Side-chain changes in a nanobody modelled against a stress responsive barrel protein

A surface that mixes acidic, basic and small nonpolar side chains poses an awkward chemical problem: a binder must cover the nonpolar patches without stripping water from charges it cannot pair. Such a surface, largely helical, occurs on the stress responsive alpha-beta barrel domain-containing protein of Vandammella animalimorsus. Nothing here is measured: the structures are predicted, and every effect on binding is a judgement of the modelled interface.

The target sequence is: MQLHIVLMAFHATPSDELQQHIDTAFRRMPALCEGLLRYELVKNHSSTSAQYSHALLSVFASPGHLSAYRVSPEHDALMQLLKPHVREIVVLDTPWPASLSTLPA

The starting nanobody, which the model cannot place with confidence, is: QVQLVESGGGLVQAGDSLRLSCAASGRDFSRYDMGWFRQAPGKERERVASIDYNGRYTDYADSVKGRFTISRDNAKRTLYLQMNTLKPEDTAVYYCAAADELGDRYWGQGTQVTVSS

A model of the two together, with the target as the first chain:
Amino acid sequence: MQLHIVLMAFHATPSDELQQHIDTAFRRMPALCEGLLRYELVKNHSSTSAQYSHALLSVFASPGHLSAYRVSPEHDALMQLLKPHVREIVVLDTPWPASLSTLPA
Amino acid sequence: QVQLVESGGGLVQAGDSLRLSCAASGRDFSRYDMGWFRQAPGKERERVASIDYNGRYTDYADSVKGRFTISRDNAKRTLYLQMNTLKPEDTAVYYCAAADELGDRYWGQGTQVTVSS
């Protein structure tokens, strides 16, 4: 499994309307993309990285599924929605840690 | 940004092989995940194969596994699709796609592959 984390900094705090639109778009992605096992948009509560107000936490069945996701039309549509609003992103890609697989399901 | 041009399409017989190429121009080819997509008449565009930016990981649609091989040469800025044991159902326009981690995505104009029985 492949862990894909994206920290996002917005130009300005999203309005409630924009936030709902973004949440809806993210929720649709698992049904549209093969091998997308977990896909959660969360808020960052850290004070030391507060400029990155949101993060995508995602798990793919393989690195190949992540690459397919990146080139997909569905991902492109999501990125077009976000692009006018997102100032900066930081991406972490790593194999799923074996120690996390031993935690309660 | 990147510009993509596909080549290598044509008319072939069932059972034949064909190799598609996608030449890239512009910045930083080695930063893009790449893929091949196809669209048959009256159908939606579907993913055929994908490959990560350094060529380490690939993925295939079930319908082409074992017959098609995606590869890339970052020094030549070229993506390839080796298509073996072609079937009439492989008939489509084949598109090259590139995407970076920032969400920018680019398409080629497509190349026609026609497989006669």

Residues are numbered sequentially along each chain, without an antibody numbering scheme. Every change is in the nanobody, and each mutant is made from, and compared with, the best design so far.

The first mutant combines p.Asp33Gln in CDR1 with p.Leu102Phe in CDR3, and predicted affinity decreases. One change removes a charge and the other adds aromatic bulk, but neither parent nor mutant docks reliably, so contacts cannot explain the result.

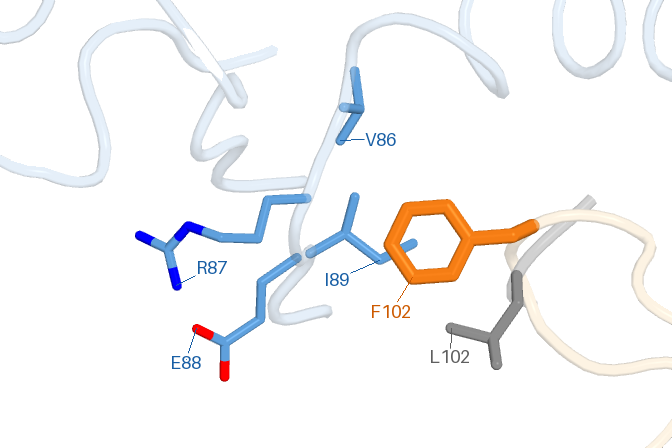
The p.Leu102Phe change near target Val86, Arg87, Glu88 and Ile89, with the old side chain gray, the new one orange and target residues blue. The close-ups each come from a single predicted structure, whose polar contacts are dashed; the description keeps to bonds found in a majority of the models.

With p.Asp33Asn alone, predicted affinity is lower. The amide keeps the size of aspartate without its charge, though the binding mode remains too uncertain to interpret.

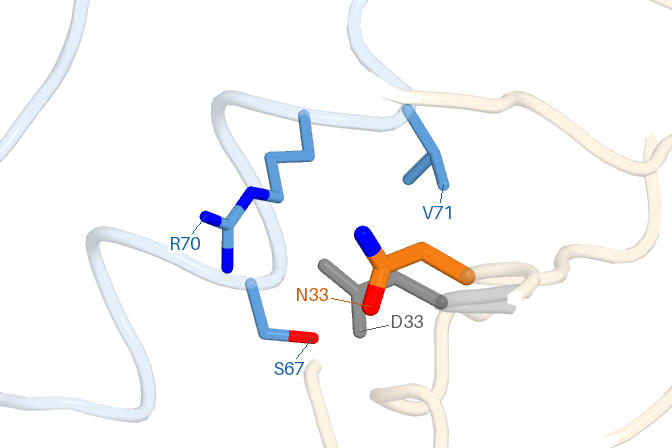
The p.Asp33Asn change with target Ser67, Arg70 and Val71.

A mutant carrying p.Asp52Leu and p.Tyr57Phe underperforms in silico. Both changes make CDR2 more hydrophobic, yet no dependable placement emerges, and the starting design is retained.

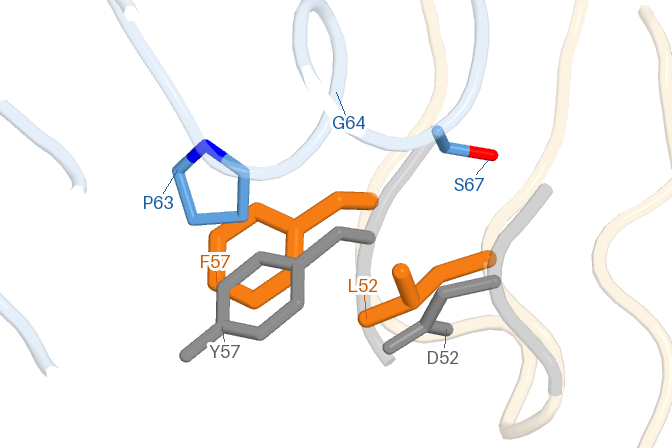
The p.Asp52Leu and p.Tyr57Phe changes with target Pro63, Gly64 and Ser67.

On introducing p.Arg105Phe in CDR3, the modelled interface improves greatly. The nanobody now adopts a defined position, with Phe105 lying against target Val71, Ser72 and Asp76. A rigid ring plausibly covers this patch better than a flexible, strongly hydrated arginine. This mutant becomes the best design so far.

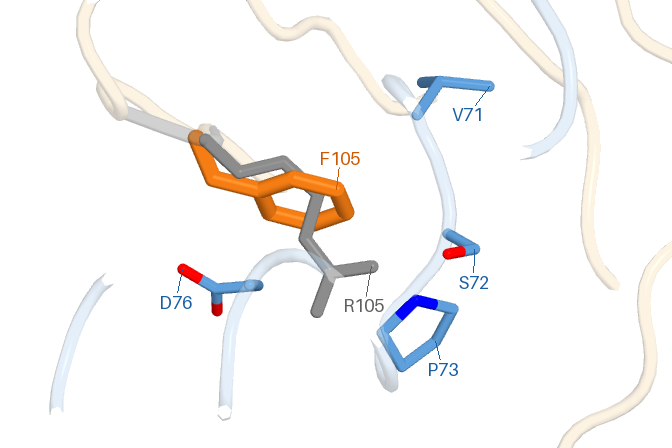
The p.Arg105Phe change with target Val71, Ser72, Pro73 and Asp76.

Together, p.Ser50Gly and p.Tyr57Lys in CDR2 make the nanobody far less likely to bind, by the model. In the parent, Ser50 rests on target Ala68 and Tyr57 on target Pro63, whereas the mutant has no reliable placement. Either losing the serine side chain or putting a charge beside the proline could be responsible.

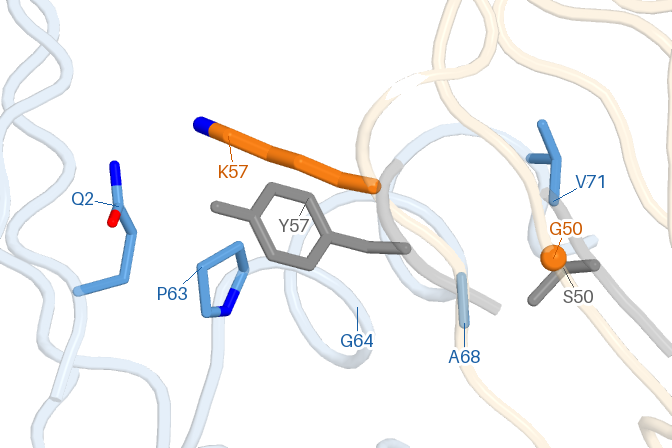
The p.Ser50Gly and p.Tyr57Lys changes with target Gln2, Pro63, Gly64, Ala68 and Val71.

Predicted affinity decreases with p.Phe105Asn. The asparagine hydrogen-bonds to the backbone of target Arg70 and still meets Asp76, but gives up the ring's contacts with Val71 and Ser72. Binder Phe37 picks up those residues and binder Ala99 reaches Arg70, while binder Asp52 loses a backbone hydrogen bond to target Ser67. The rearrangement apparently cannot replace the ring, so Phe105 stays.

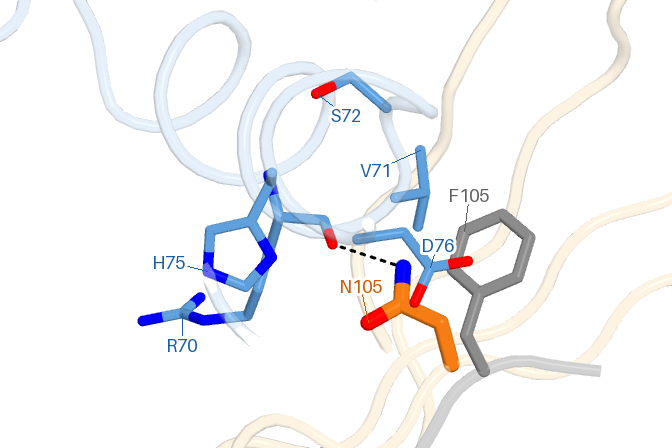
The p.Phe105Asn change with target Arg70, Val71, Ser72, His75 and Asp76.

Next door, p.Asp104Leu causes the modelled interface to deteriorate sharply. Asp104 only grazes target Lys83, yet with leucine the docking becomes uncertain. So light a contact hardly explains the loss; the aspartate may help shape CDR3 or offer longer-range attraction to the lysine.

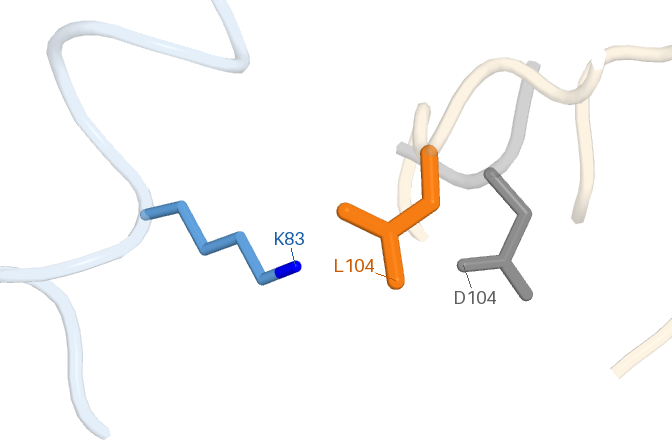
The p.Asp104Leu change with target Lys83.

For p.Glu101Tyr, also in CDR3, predicted affinity is much lower. Glu101 lies against target Arg70 and Val91, close to the like charge of Asp93. Tyrosine removes that repulsion but loses the contacts and merely brushes target Ile89, although binder Phe37 gains contact with target Val71. The ring may be too bulky here, and it offers the arginine no countercharge.

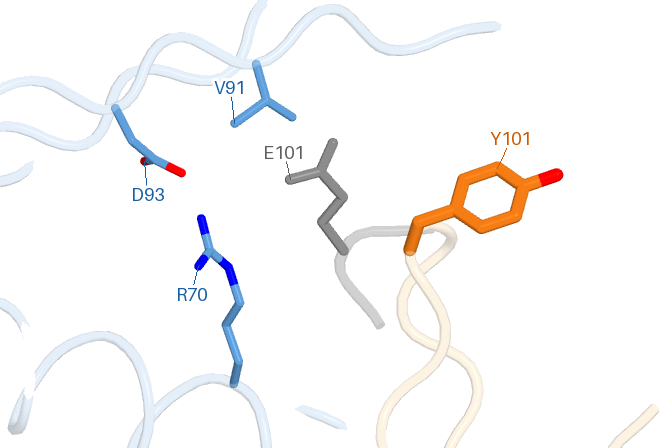
The p.Glu101Tyr change with target Arg70, Val91 and Asp93.

The p.Asp33Ala mutant underperforms badly in silico. In the docked parent, Asp33 sits against target Ser67, hydrogen-bonds to it and forms a salt bridge with target Arg70. A methyl group can make neither polar interaction, which probably explains why the model no longer settles on a placement.

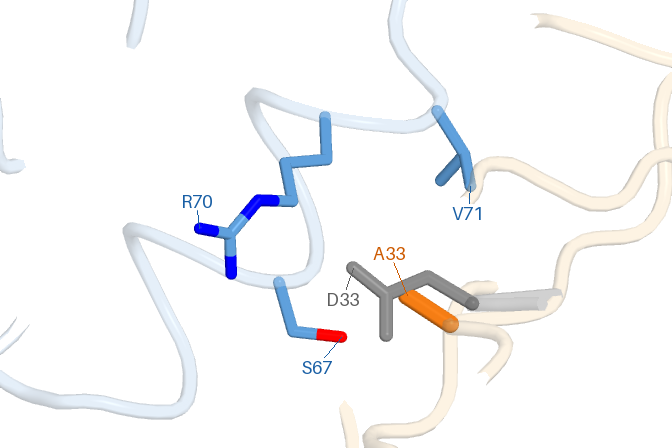
The p.Asp33Ala change with target Ser67, Arg70 and Val71.

With p.Glu101Asp, predicted affinity increases. The shorter acid keeps the contacts with target Arg70 and Val91 and now forms a salt bridge to Arg70, although target Asp93 is still near. Binder Phe37 also gains contact with target Val71, and binder Leu102 with target Ile89. Removing a methylene seems to position the charge better and let the loop fit more closely. Asp101 is carried forward.

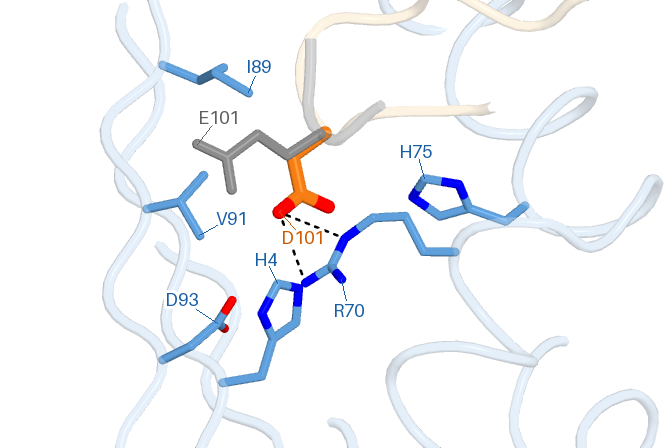
The p.Glu101Asp change with target His4, Arg70, His75, Ile89, Val91 and Asp93.

After p.Tyr57His, predicted affinity is essentially unchanged. Either ring rests on target Pro63. The salt bridge from binder Asp101 to target Arg70 disappears without evident cost, a caution against crediting the previous gain to that bond alone. Tyr57 is retained.

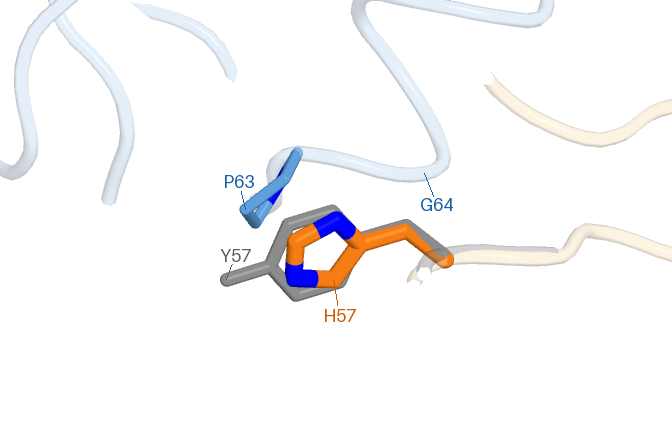
The p.Tyr57His change with target Pro63 and Gly64.

When p.Asp33Asn is made in this docked background, the modelled interface deteriorates markedly. Asparagine touches target Arg70 but loses the salt bridge, along with the hydrogen bond and contact to target Ser67. A new contact between binder Asp59 and target Gly64 does not compensate. Since the two side chains are nearly the same shape, the carboxylate appears to be what matters.

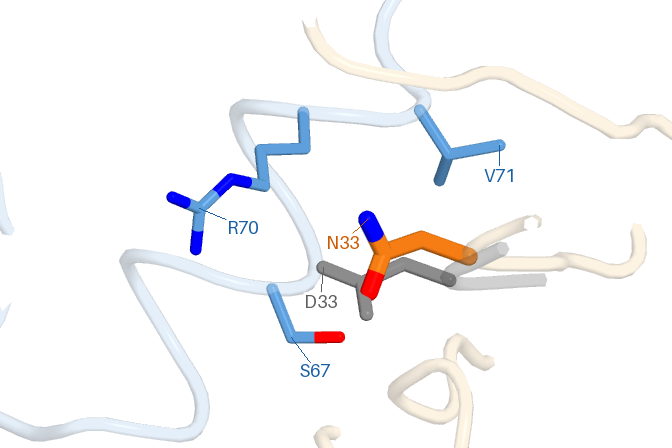
The p.Asp33Asn change with target Ser67, Arg70 and Val71.

The mutant pairing p.Ser50Val with p.Tyr57His outperforms its parent in silico. Valine extends the serine's contact with target Ala68 to Ser67, while histidine stays on target Pro63. Binder Asp59 gains contact with target Gly64, and binder Asp52 loses its backbone hydrogen bond to Ser67. Because p.Tyr57His alone was neutral in the same parent, the gain probably comes from valine filling space against the helix. Both changes enter the best design so far.

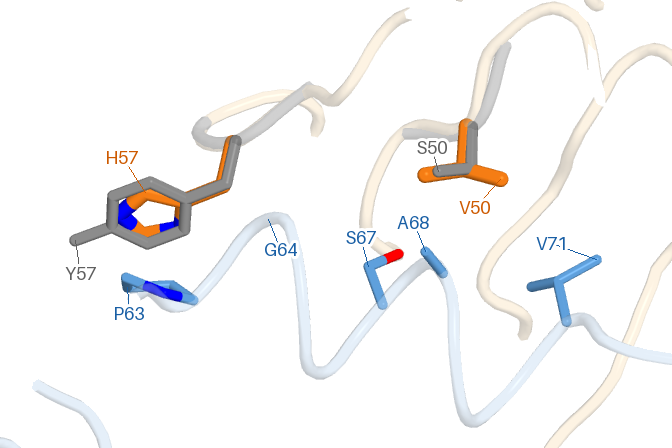
The p.Ser50Val and p.Tyr57His changes with target Pro63, Gly64, Ser67, Ala68 and Val71.

Combining p.Gly103Ser and p.Asp104Glu in CDR3 lowers predicted affinity. The backbone hydrogen bond from Gly103 to target Gln80 gives way to a serine contact with target Lys83, and Glu104 fails to keep even the aspartate's light touch on that lysine. The loop may need glycine's flexibility or the shorter acid; this mutant cannot separate the two.

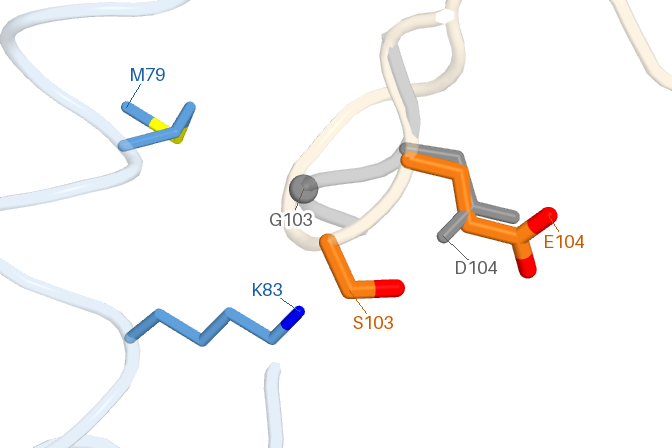
The p.Gly103Ser and p.Asp104Glu changes with target Met79 and Lys83.

With p.Asp33Ser, the nanobody is much less likely to bind, by the model. Serine still touches target Arg70, but the salt bridge and the hydrogen bond to target Ser67 are gone. As with asparagine, neutral polarity seems a poor substitute for charge.

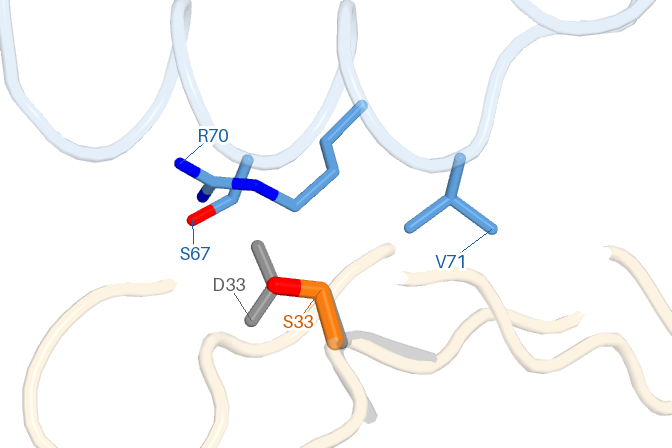
The p.Asp33Ser change with target Ser67, Arg70 and Val71.

Predicted affinity decreases steeply with p.Ile51Tyr in CDR2. Old and new side chains alike have only marginal contact with target Ser67, so the contacts do not explain this. The position usually faces into a nanobody's core, where a tyrosine could distort the loop.

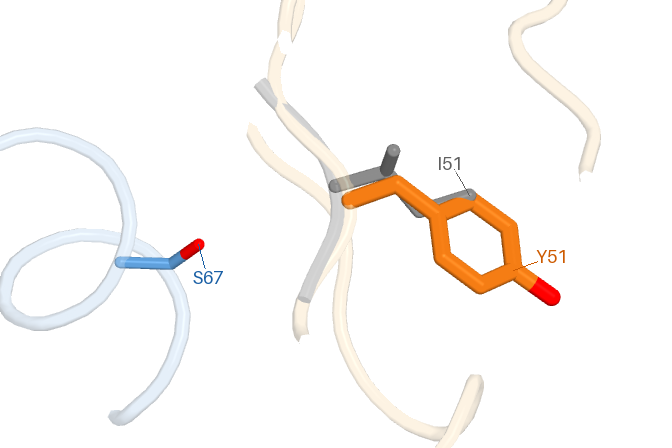
The p.Ile51Tyr change with target Ser67.

For p.Asp33Leu together with p.Ala99Gln in CDR3, predicted affinity is far lower. The parent's Asp33 bonds to target Ser67 and Arg70, and its Ala99 lies against target Val71; the mutant cannot be placed reliably. Losing the carboxylate could suffice, given the other variants at position 33, so the effect of glutamine remains unknown.

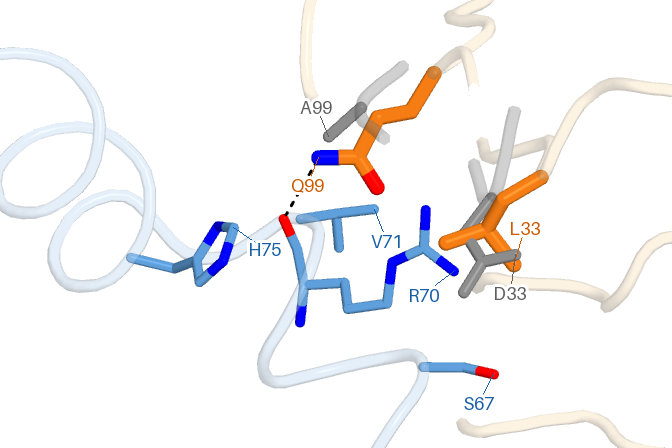
The p.Asp33Leu and p.Ala99Gln changes with target Ser67, Arg70, Val71 and His75.

The modelled interface deteriorates severely when p.His57Met accompanies p.Asp101Ser. In the parent, His57 covers target Pro63, and Asp101 touches target Val91 and pairs with Arg70, whereas the mutant has no dependable binding mode. Loss of the acid is a plausible cause, but methionine is not tested alone.

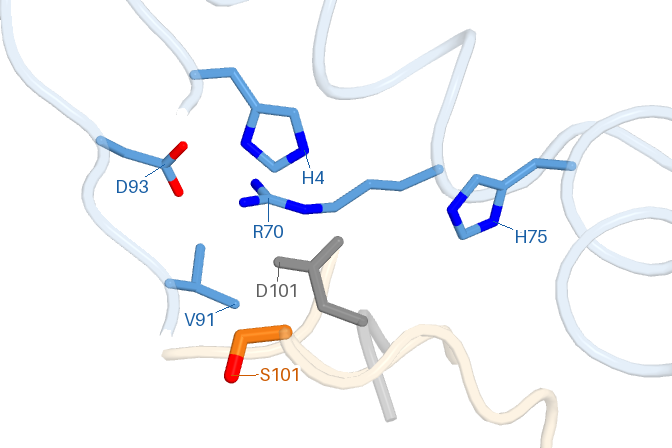
The p.Asp101Ser change with target His4, Arg70, His75, Val91 and Asp93.

The p.His57Asn mutant performs about as well as its parent in silico. Asparagine keeps the contact with target Pro63, suggesting that an aromatic ring is not required there. His57 is retained.

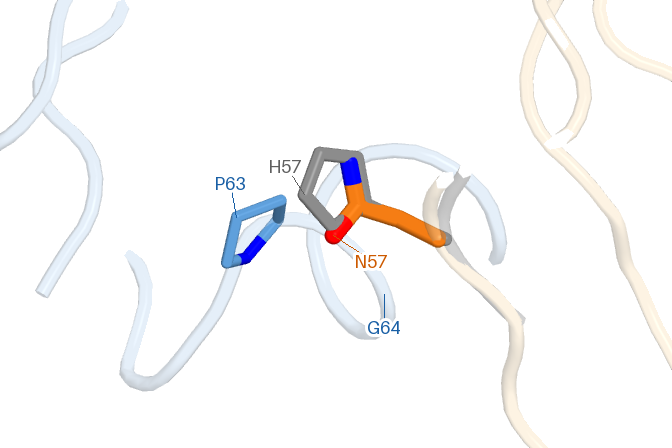
The p.His57Asn change with target Pro63 and Gly64.

The best design overall carries p.Ser50Val, p.Tyr57His, p.Glu101Asp and p.Arg105Phe. Its predicted affinity is far higher than that of the starting nanobody, and its interface is modelled with confidence.

Its sequence is: QVQLVESGGGLVQAGDSLRLSCAASGRDFSRYDMGWFRQAPGKERERVAVIDYNGRHTDYADSVKGRFTISRDNAKRTLYLQMNTLKPEDTAVYYCAAADDLGDFYWGQGTQVTVSS

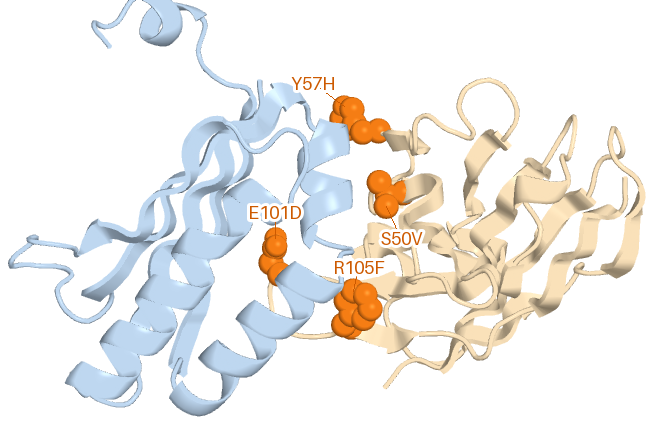
The whole final complex, with the target pale blue, the binder pale orange and side chains that differ from the start as orange spheres.

The predictions favor a binder that sets short acidic side chains around target Arg70 and nonpolar ones over the neighbouring surface. Binder Asp33 pairs with that arginine and hydrogen-bonds to target Ser67, and every replacement tried lowers predicted affinity. At binder position 101, aspartate is preferred to glutamate or tyrosine despite the nearby target Asp93. Phenylalanine is favored at position 105, over target Val71, Ser72 and Asp76, and valine appears to suit position 50, against target Ser67 and Ala68. Position 57, on target Pro63, accepts tyrosine, histidine or asparagine.

Other modelled contacts are not tested by any single change. In the binder framework, Phe37 meets target Val71 and Pro73, Trp107 meets Pro73, and Arg47 touches target Ala68 and forms a salt bridge with Glu34. In the binder loops, Asp59 meets target Gly64, Ala99 meets Val71, Leu102 meets Ile89, and the Gly103 backbone bonds to Gln80. The predictions argue for leaving the binder's Gly103 and Asp104 pair intact, and against neutralizing Asp33, placing arginine or asparagine at position 105, or introducing tyrosine at position 51 or 101.